The target was the RabBD domain of mouse Rabphilin-3A.

Target sequence: QRKQEELTDEEKEIINRVIARAEKMEAMEQERIGRLVDRLETMRKNVAGDGVNRCILCGEQLGMLGSACVVCEDCKKNVCTKCGVETSNNRPHPVWLCKICLEQREVWKRSGAWFFKG

Starting nanobody (numbered sequentially along the chain): EVQLLESGGGEVQPGGSLRLSCAASGFTFSKSTMSWYRQAPGKQREWVSHIFSSGGTIYAESVKGRFTISRDNAKNTLYLQMSSLRAEDTAVYYCARARFLGLGGSGVWGQGTLVTVKP

In silico complex, binder last:
């Protein structure tokens, strides 16, 4: 609780630089995550399809009349393979996510939101 | 010195509403991401919501649609509007300044404010 001796001016300066760098890195990460949240909101506003017969994101016709489709693991909507992303979690087979759900997972991961799930 | 003081807790019937407040000082509130956490008896502390300096918000699935986080930068105050309360929402609620990297951050938590939803 009590220091044994006073820090030198040089030691104080080194400590202050480390603290300043740490605060700068934290502020940059908060800004970056904030931009991800803003992008996610924009993507949600710009969906063009129903996620049933047309890709939820771009609205392209799917199935036998159009493009191949996959089902997003998170929202369960149909997406084309351009708007979906294949992911792996060390499972025997891959899962697909639409770009919106992929970004939502990234926001939760980077903000630490989901490792405290009840 | 970062200080956070929660208030507004109390007893409420299921389906009821409460608004929690958190007075903040010792940092630039308007440039910070602010958060609510909660801890029920015998359980680990659980994340509830973030509000970013830009005003964007994210919520735990268990509270989405029922809780609204907000901020008043002029008053350095964070809010949590809780509605449609359930027995499982009973917990001590804490506000925090979010530290995503944890480098050199403060670990200061307030004393919390107790919310009890009576069965």
């Amino acid at each position: 609780q009590r220091k044994q001796e006073e820090l030198t001016d040089e030691e104080k300066e080194i400590i202050n630089r480390v603290i300043a760098r740490a605060e700068k890195m934290e502020a940059m990460e908060q800004e970056r995550i904030g931009r991800l949240v803003d992008r996610l909101e924009t993507m949600r506003k710009n969906v063009a399809g129903d996620g049933v017969n047309r890709c939820i994101l771009c609205g392209e016709q799917l199935g036998m009349l159009g493009s191949a489709c996959v089902v997003c693991e998170d929202c369960k909507k149909n997406v084309c393979t351009k708007c979906g992303v294949e992911t792996s979690n060390n499972r025997p087979h891959p899962v697909w996510l639409c770009k919106i759900c992929l970004e939502q997972r990234e926001v939760w991961k980077r903000s630490g939101a989901w490792f405290f799930k009840g | 010195e970062v200080q956070l003081l929660e208030s507004g807790g109390g007893e409420v019937q299921p389906g009821g509403s409460l608004r929690l407040s958190c007075a903040a000082s010792g940092f630039t509130f308007s440039k910070s991401t602010m958060s609510w956490y909660r801890q029920a008896p015998g359980k680990q502390r659980e994340w509830v919501s973030h509000i970013f300096s830009s005003g964007g918000t994210i919520y735990a699935e268990s509270v989405k649609g029922r809780f609204t986080i907000s901020r008043d930068n002029a008053k350095n105050t964070l809010y949590l509007q809780m509605s449609s309360l359930r027995a499982e929402d009973t917990a001590v609620y804490y506000c925090a300044r979010a530290r995503f990297l944890g480098l050199g951050g403060s670990g200061v938590w307030g004393q919390g404010t107790l919310v009890t939803v009576k069965p």

All structures and effects on binding were computed rather than measured.

The first mutant carried Phe52Tyr/Phe100Glu. In the binder, Phe52 (CDR2) had rested on target Ile33, Gly34 and Val37, and Phe100 (CDR3) on target Glu29, Gln30, Ile33 and Ser111. Under these edits, the predicted interface became far weaker than the starting design's. No reliable pose emerged, perhaps because Glu100 brought negative charge toward target glutamates.

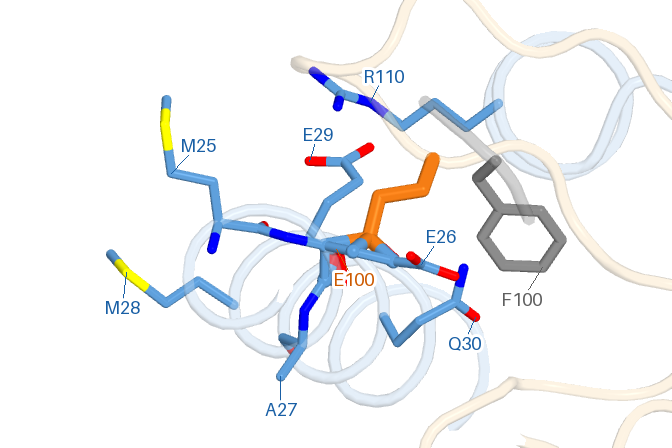
Phe100Glu near target Glu26, Glu29 and Gln30, with the old side chain gray, the new one orange and target residues blue. Here and below, any dashes link polar atoms that lie close in one sampled model; the discussion ignores those that don't recur across predictions.

The starting nanobody, still the working design, was next altered by Lys31Tyr/Gly104Trp. Lys31 (CDR1) had grazed target Gln30, and Gly104 (CDR3) target Ala22 and Glu23. Its modelled grip was greatly loosened. The placement became uncertain, possibly because tryptophan restricted a loop that relied on glycine's flexibility.

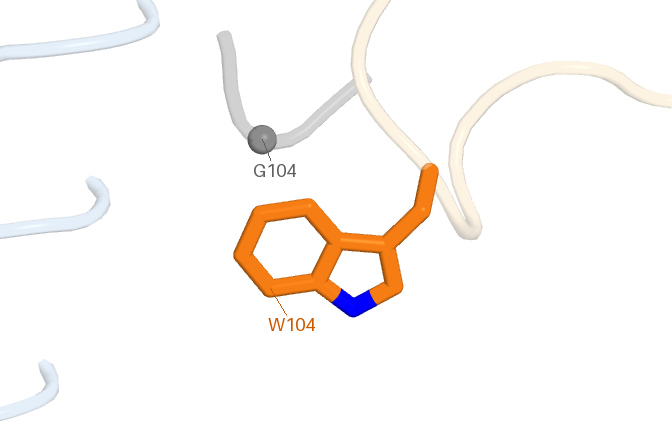
Gly104Trp, with no target residue near enough to draw.

Arg99Glu/Leu101Asn changed CDR3, where Arg99 had formed a salt bridge with target Glu23 and Leu101 had lain against target Met25 and Glu29. This mutant was predicted to bind far less tightly than the working design. Its contacts were unresolved, but charge reversal beside an acidic patch and loss of nonpolar surface were both plausible costs.

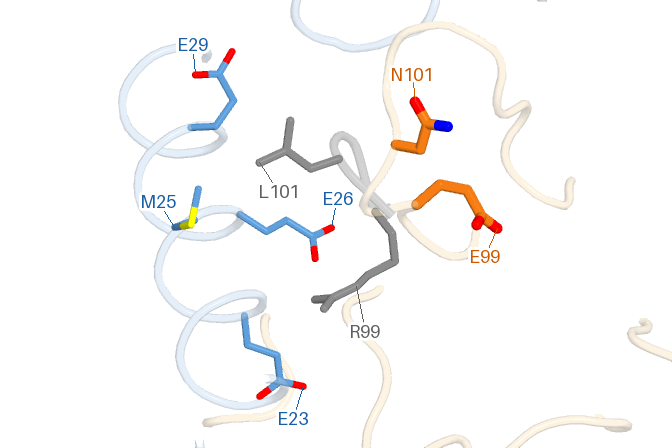
Arg99Glu/Leu101Asn with target Glu23, Met25, Glu26 and Glu29.

His50Ser replaced a CDR2 residue that had hydrogen-bonded to the backbone of target Ser111. In the model, the edit rendered the binder less sticky. No dependable pose was found, and serine was probably too short to reach that partner.

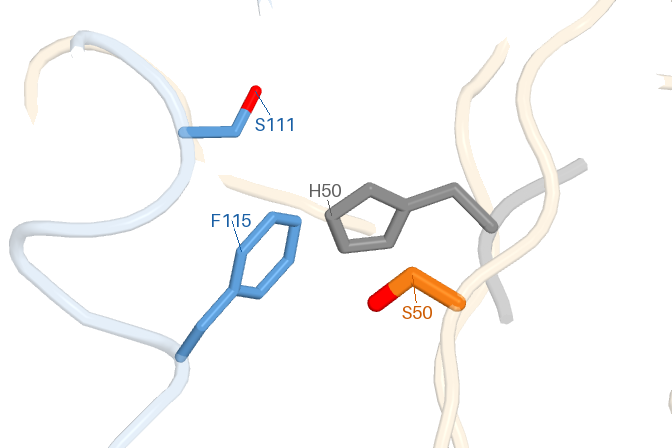
His50Ser with target Ser111 and Phe115.

Ser106Ala removed a hydroxyl from a CDR3 residue with no persistent target contact. Under this edit, the computed interface became much weaker. The pose was uncertain, and the contacts offered no explanation.

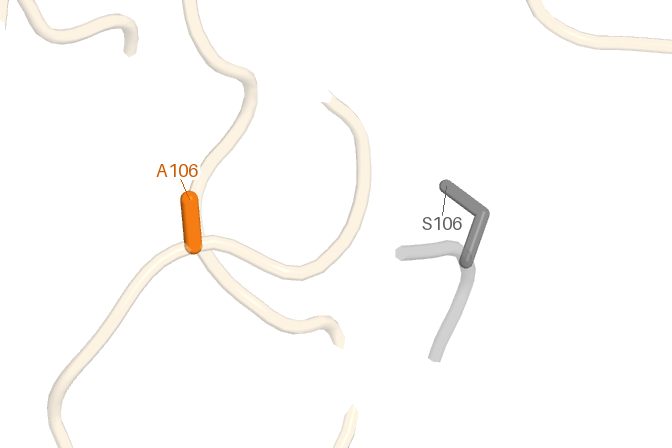
Ser106Ala, with no target residue within drawing range.

The binder was then altered by Gly56Ala/Phe100Tyr. Gly56 (CDR2) had brushed target Val37 and Glu41, while Phe100 had sat among target Glu29, Gln30, Ile33 and Ser111. The predicted grip was sharply loosened. No clear pose remained, and either the added methyl or the added hydroxyl may have crowded the interface.

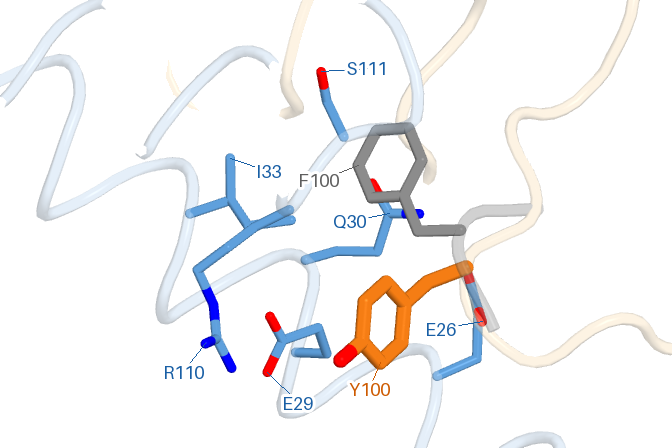
Phe100Tyr with target Glu29, Gln30, Ile33 and Ser111.

Thr33Ser trimmed a methyl group from a CDR1 residue whose backbone had hydrogen-bonded to target Gln30. Taken alone, this edit was expected to make binding less tight. The placement was unsettled. Since serine has the same backbone, the loss suggested that the branched side chain mattered.

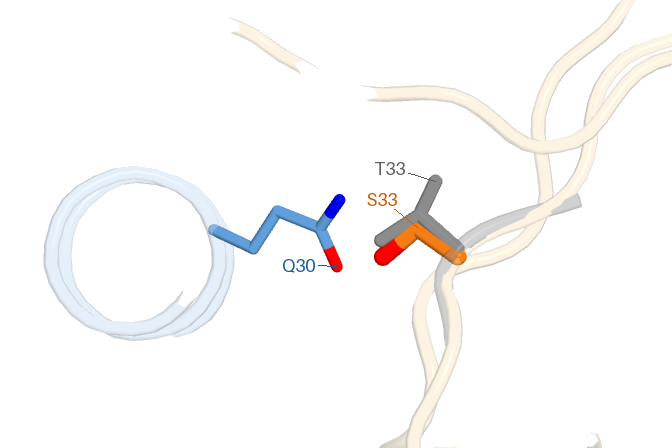
Thr33Ser with target Gln30.

Ser32Lys/Arg99Lys replaced a CDR1 serine that had skimmed target Gln30 and the arginine paired with target Glu23. In the calculation, the edits rendered the binder far less sticky. No trustworthy pose resulted. Lysine may have been a poor substitute for arginine's broad guanidinium group, or too long for position 32.

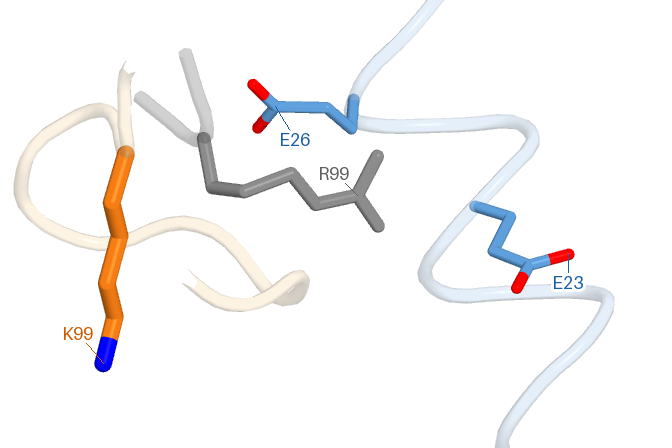
Arg99Lys with target Glu23 and Glu26.

Thr33Val exchanged a hydroxyl for a methyl in the CDR1 residue whose backbone bonded to target Gln30. Under this edit, the predicted interface became far stronger. Val33 kept the hydrogen bond and also packed against Gln30. Together with the serine result, this suggested a preference for a branched, nonpolar side chain. The mutant became the working design.

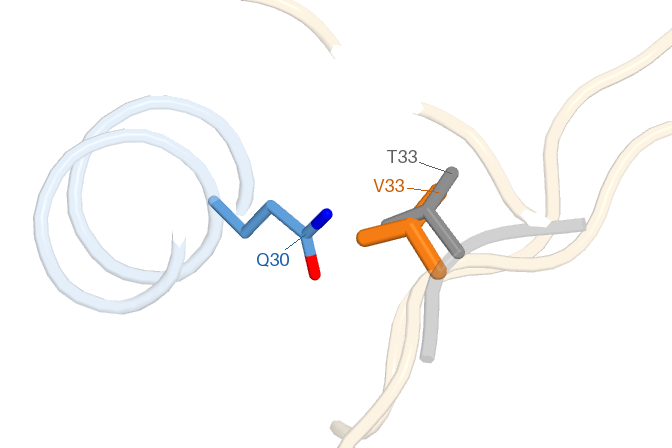
Thr33Val with target Gln30.

This binder was altered by Gly56Ser/Leu101Arg. Gly56 had lightly touched target Val37 and Asp38, and Leu101 had leaned on target Met25 and Glu29. The modelled grip was loosened. Ser56 met Val37 and hydrogen-bonded to Asp38, and Arg101 added a salt bridge to Glu29, but binder Leu103 lost its packing on Met25. The new polar contacts may not have repaid that loss and the cost of shedding water.

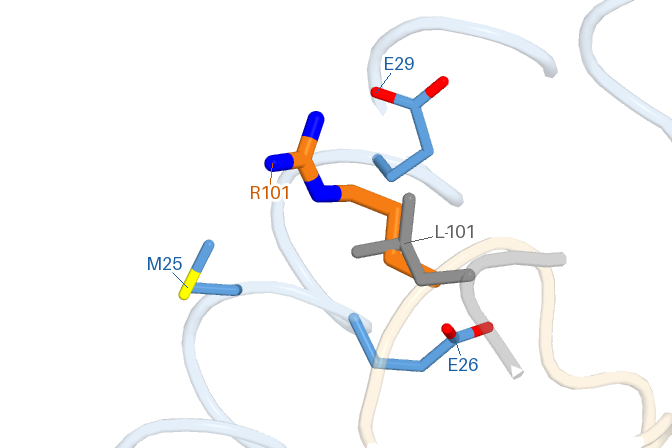
Leu101Arg with target Met25, Glu26 and Glu29.

His50Asn/Leu103Trp changed the histidine bonded to the backbone of target Ser111 and a CDR3 leucine that had covered target Ala22 and Met25. This mutant was computed to bind much less tightly. It could not be placed reliably, perhaps because asparagine lacked reach or tryptophan was too bulky.

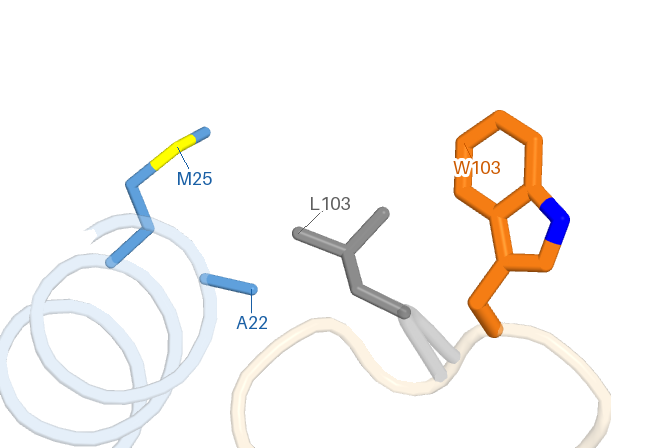
Leu103Trp with target Ala22 and Met25.

Ser54Ala/Phe100Val replaced a CDR2 serine hydrogen-bonded to target Asp38 and the ring lying on target Gln30, Ile33 and Ser111. In the model, the pair rendered the binder far less sticky. The contacts were undefined, and losing either the hydroxyl or the aromatic surface could have been responsible.

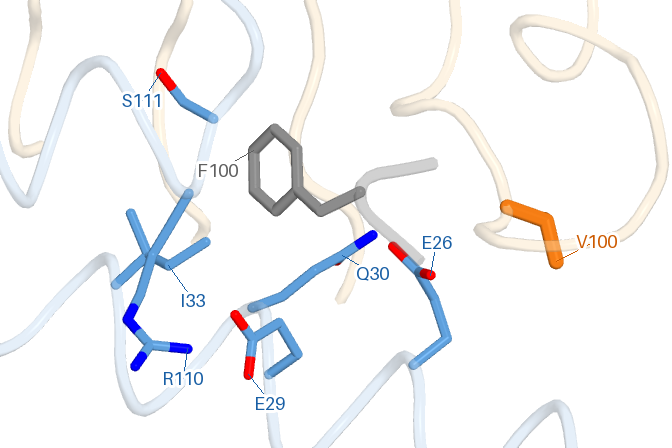
Phe100Val with target Gln30, Ile33 and Ser111.

Phe100Gln changed only that ring, removing it from target Gln30, Ile33 and Ser111. Under this edit, the predicted interface became far weaker. No credible pose remained. As every replacement of Phe100 had accompanied a large loss, this arrangement appeared to favor an unsubstituted aromatic ring.

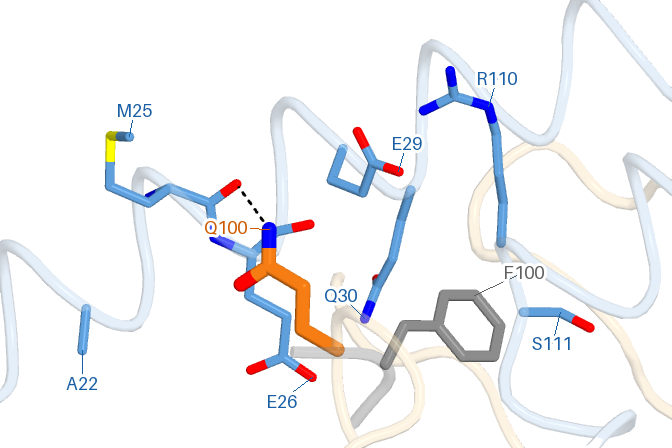
Phe100Gln with target Glu26, Glu29, Gln30 and Ser111.

The binder was next altered by Ala98Leu/Leu101Arg in CDR3. The Ala98 backbone had bonded to target Gln30, and Leu101 had contacted target Met25, Glu26 and Glu29. The computed grip was greatly loosened. The pose became unreliable. Because Arg101 had earlier allowed a defined pose, crowding by Leu98 was a plausible but untested cause.

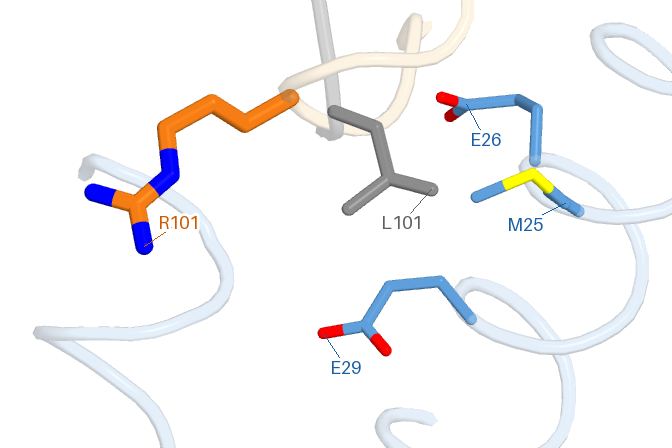
Leu101Arg with target Met25, Glu26 and Glu29.

Phe52Asn/Ser106Ala replaced the CDR2 ring on target Ile33, Gly34 and Val37, along with the CDR3 serine that lacked a steady partner. This mutant was predicted to bind far more tightly and became the working design, retaining Val33. The pose shifted. Asn52 packed against target Gly34 and Val37 and hydrogen-bonded to Asp38 and the Gly34 backbone, while Ala106 made no lasting contact. Binder Val33 moved its packing from target Gln30 to Ile33, and framework Tyr37 and Arg45 gained target Ala113 and Phe116, respectively. The bonds from binder His50 to the target Ser111 backbone and from binder Ser54 to target Asp38 were lost. A small amide may have suited the helix backbone exposed at Gly34. However, although Ser106Ala alone had been unfavorable, Phe52Asn was never tried separately, so the gain belonged to the pair.

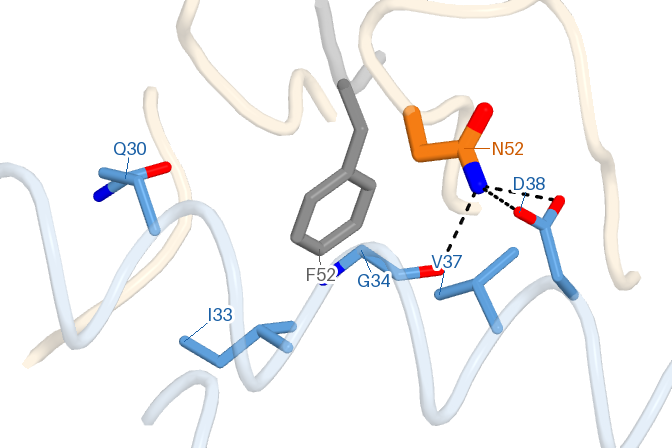
Phe52Asn with target Ile33, Gly34, Val37 and Asp38.

Gly104Ile enlarged a CDR3 residue that now had no consistent target contact. In the calculation, the edit rendered the binder much less sticky. The pose was indeterminate, and no lost contact explained it, although a branched residue might have distorted the loop.

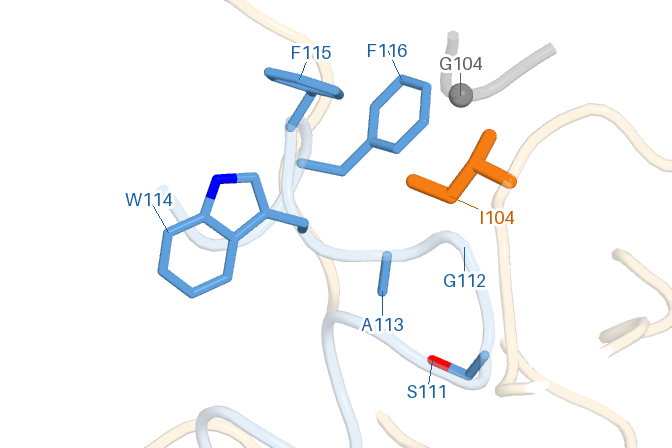
Gly104Ile with target residues Ser111 through Phe116.

His50Lys replaced a ring that, in the shifted pose, had both pressed against and hydrogen-bonded to target Ser111. Under this edit, the modelled interface became far weaker. No firm placement emerged. Like serine and asparagine, lysine probably could not reproduce histidine's combination of shape and hydrogen bonding.

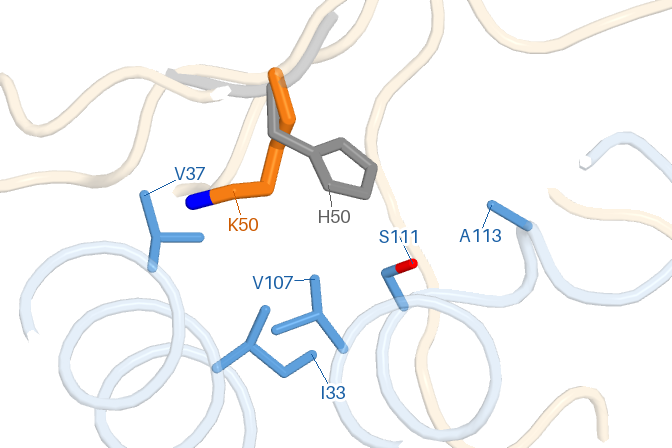
His50Lys with target Ile33, Val37, Val107 and Ser111.

The binder was also altered by Ser32His/Asn52Lys. Ser32 had grazed target Gln30, and Asn52 had bonded to target Gly34 and Asp38. The predicted grip was severely loosened. The contacts could not be assigned. Despite a charge complementary to Asp38, lysine may have been too long, and histidine may have crowded CDR1.

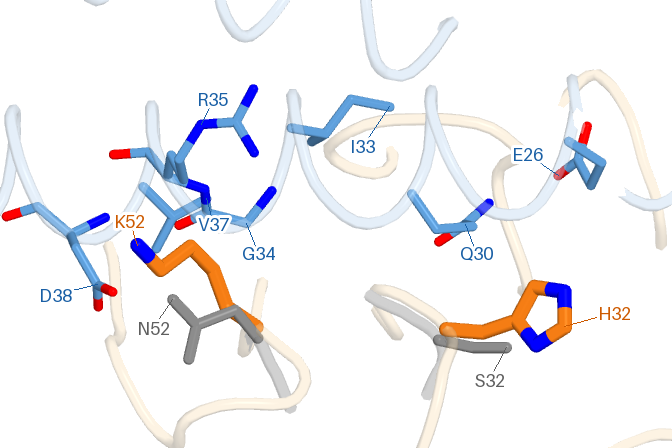
Ser32His/Asn52Lys with target Gln30, Gly34, Val37 and Asp38.

Gly102Leu/Gly104Ser changed two CDR3 glycines, the first in glancing contact with target Phe115 and the second without a regular partner. This mutant was expected to bind about as tightly as the working design and was not carried forward. Leu102 settled against target Gly112, apparently for little net gain, while Ser104 stayed unengaged. Position 104 seemed to tolerate a small side chain.

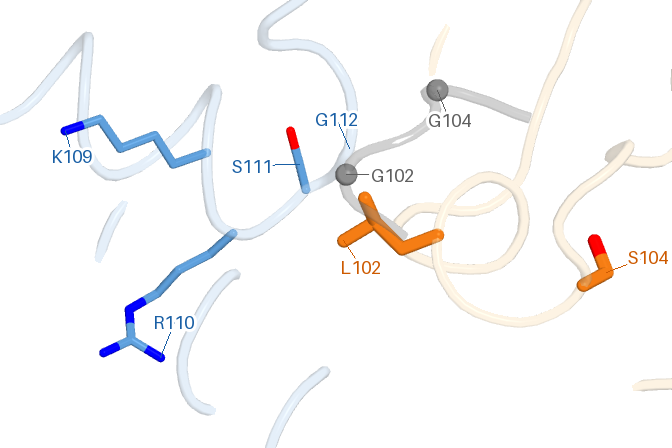
Gly102Leu/Gly104Ser with target Lys109, Arg110, Ser111 and Gly112.

The best design overall carried Thr33Val/Phe52Asn/Ser106Ala and was predicted to bind far more strongly than the starting nanobody, with a confidently modelled interface.

Final sequence: EVQLLESGGGEVQPGGSLRLSCAASGFTFSKSVMSWYRQAPGKQREWVSHINSSGGTIYAESVKGRFTISRDNAKNTLYLQMSSLRAEDTAVYYCARARFLGLGGAGVWGQGTLVTVKP

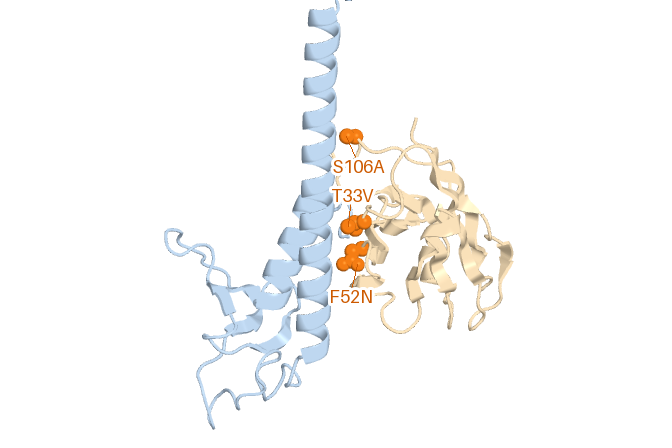
The final complex, with the target pale blue, the binder pale orange and side chains that differ from the start as orange spheres.

Along the target helix from Gln30 to Asp38, the predictions favored compact binder residues: a branched, nonpolar Val33 against target Ile33, a short amide at position 52 bonding to target Gly34 and Asp38, and Ala98 with its backbone bonded to target Gln30. Farther along, binder Thr57 bonded to target Glu41, Ile58 covered target Val37, Leu40 and Val107, and Glu61 paired with target Arg44. Binder His50 was preferred beside target Ser111, and framework Tyr37, Arg45, Trp47 and Trp109 gathered around the target's loop residue Phe116.

The target's acidic patch appeared to suit binder Arg99, which finally formed a salt bridge with Glu26. Binder Phe100 mattered before the pose shifted, but was neither retested afterward nor among the main final contacts. The predictions disfavored replacing His50, shrinking position 33 to serine and placing bulky residues at position 104, as well as mutants that brought glutamate to position 99 or 100. Additional polar contacts alone did not ensure stronger predicted binding.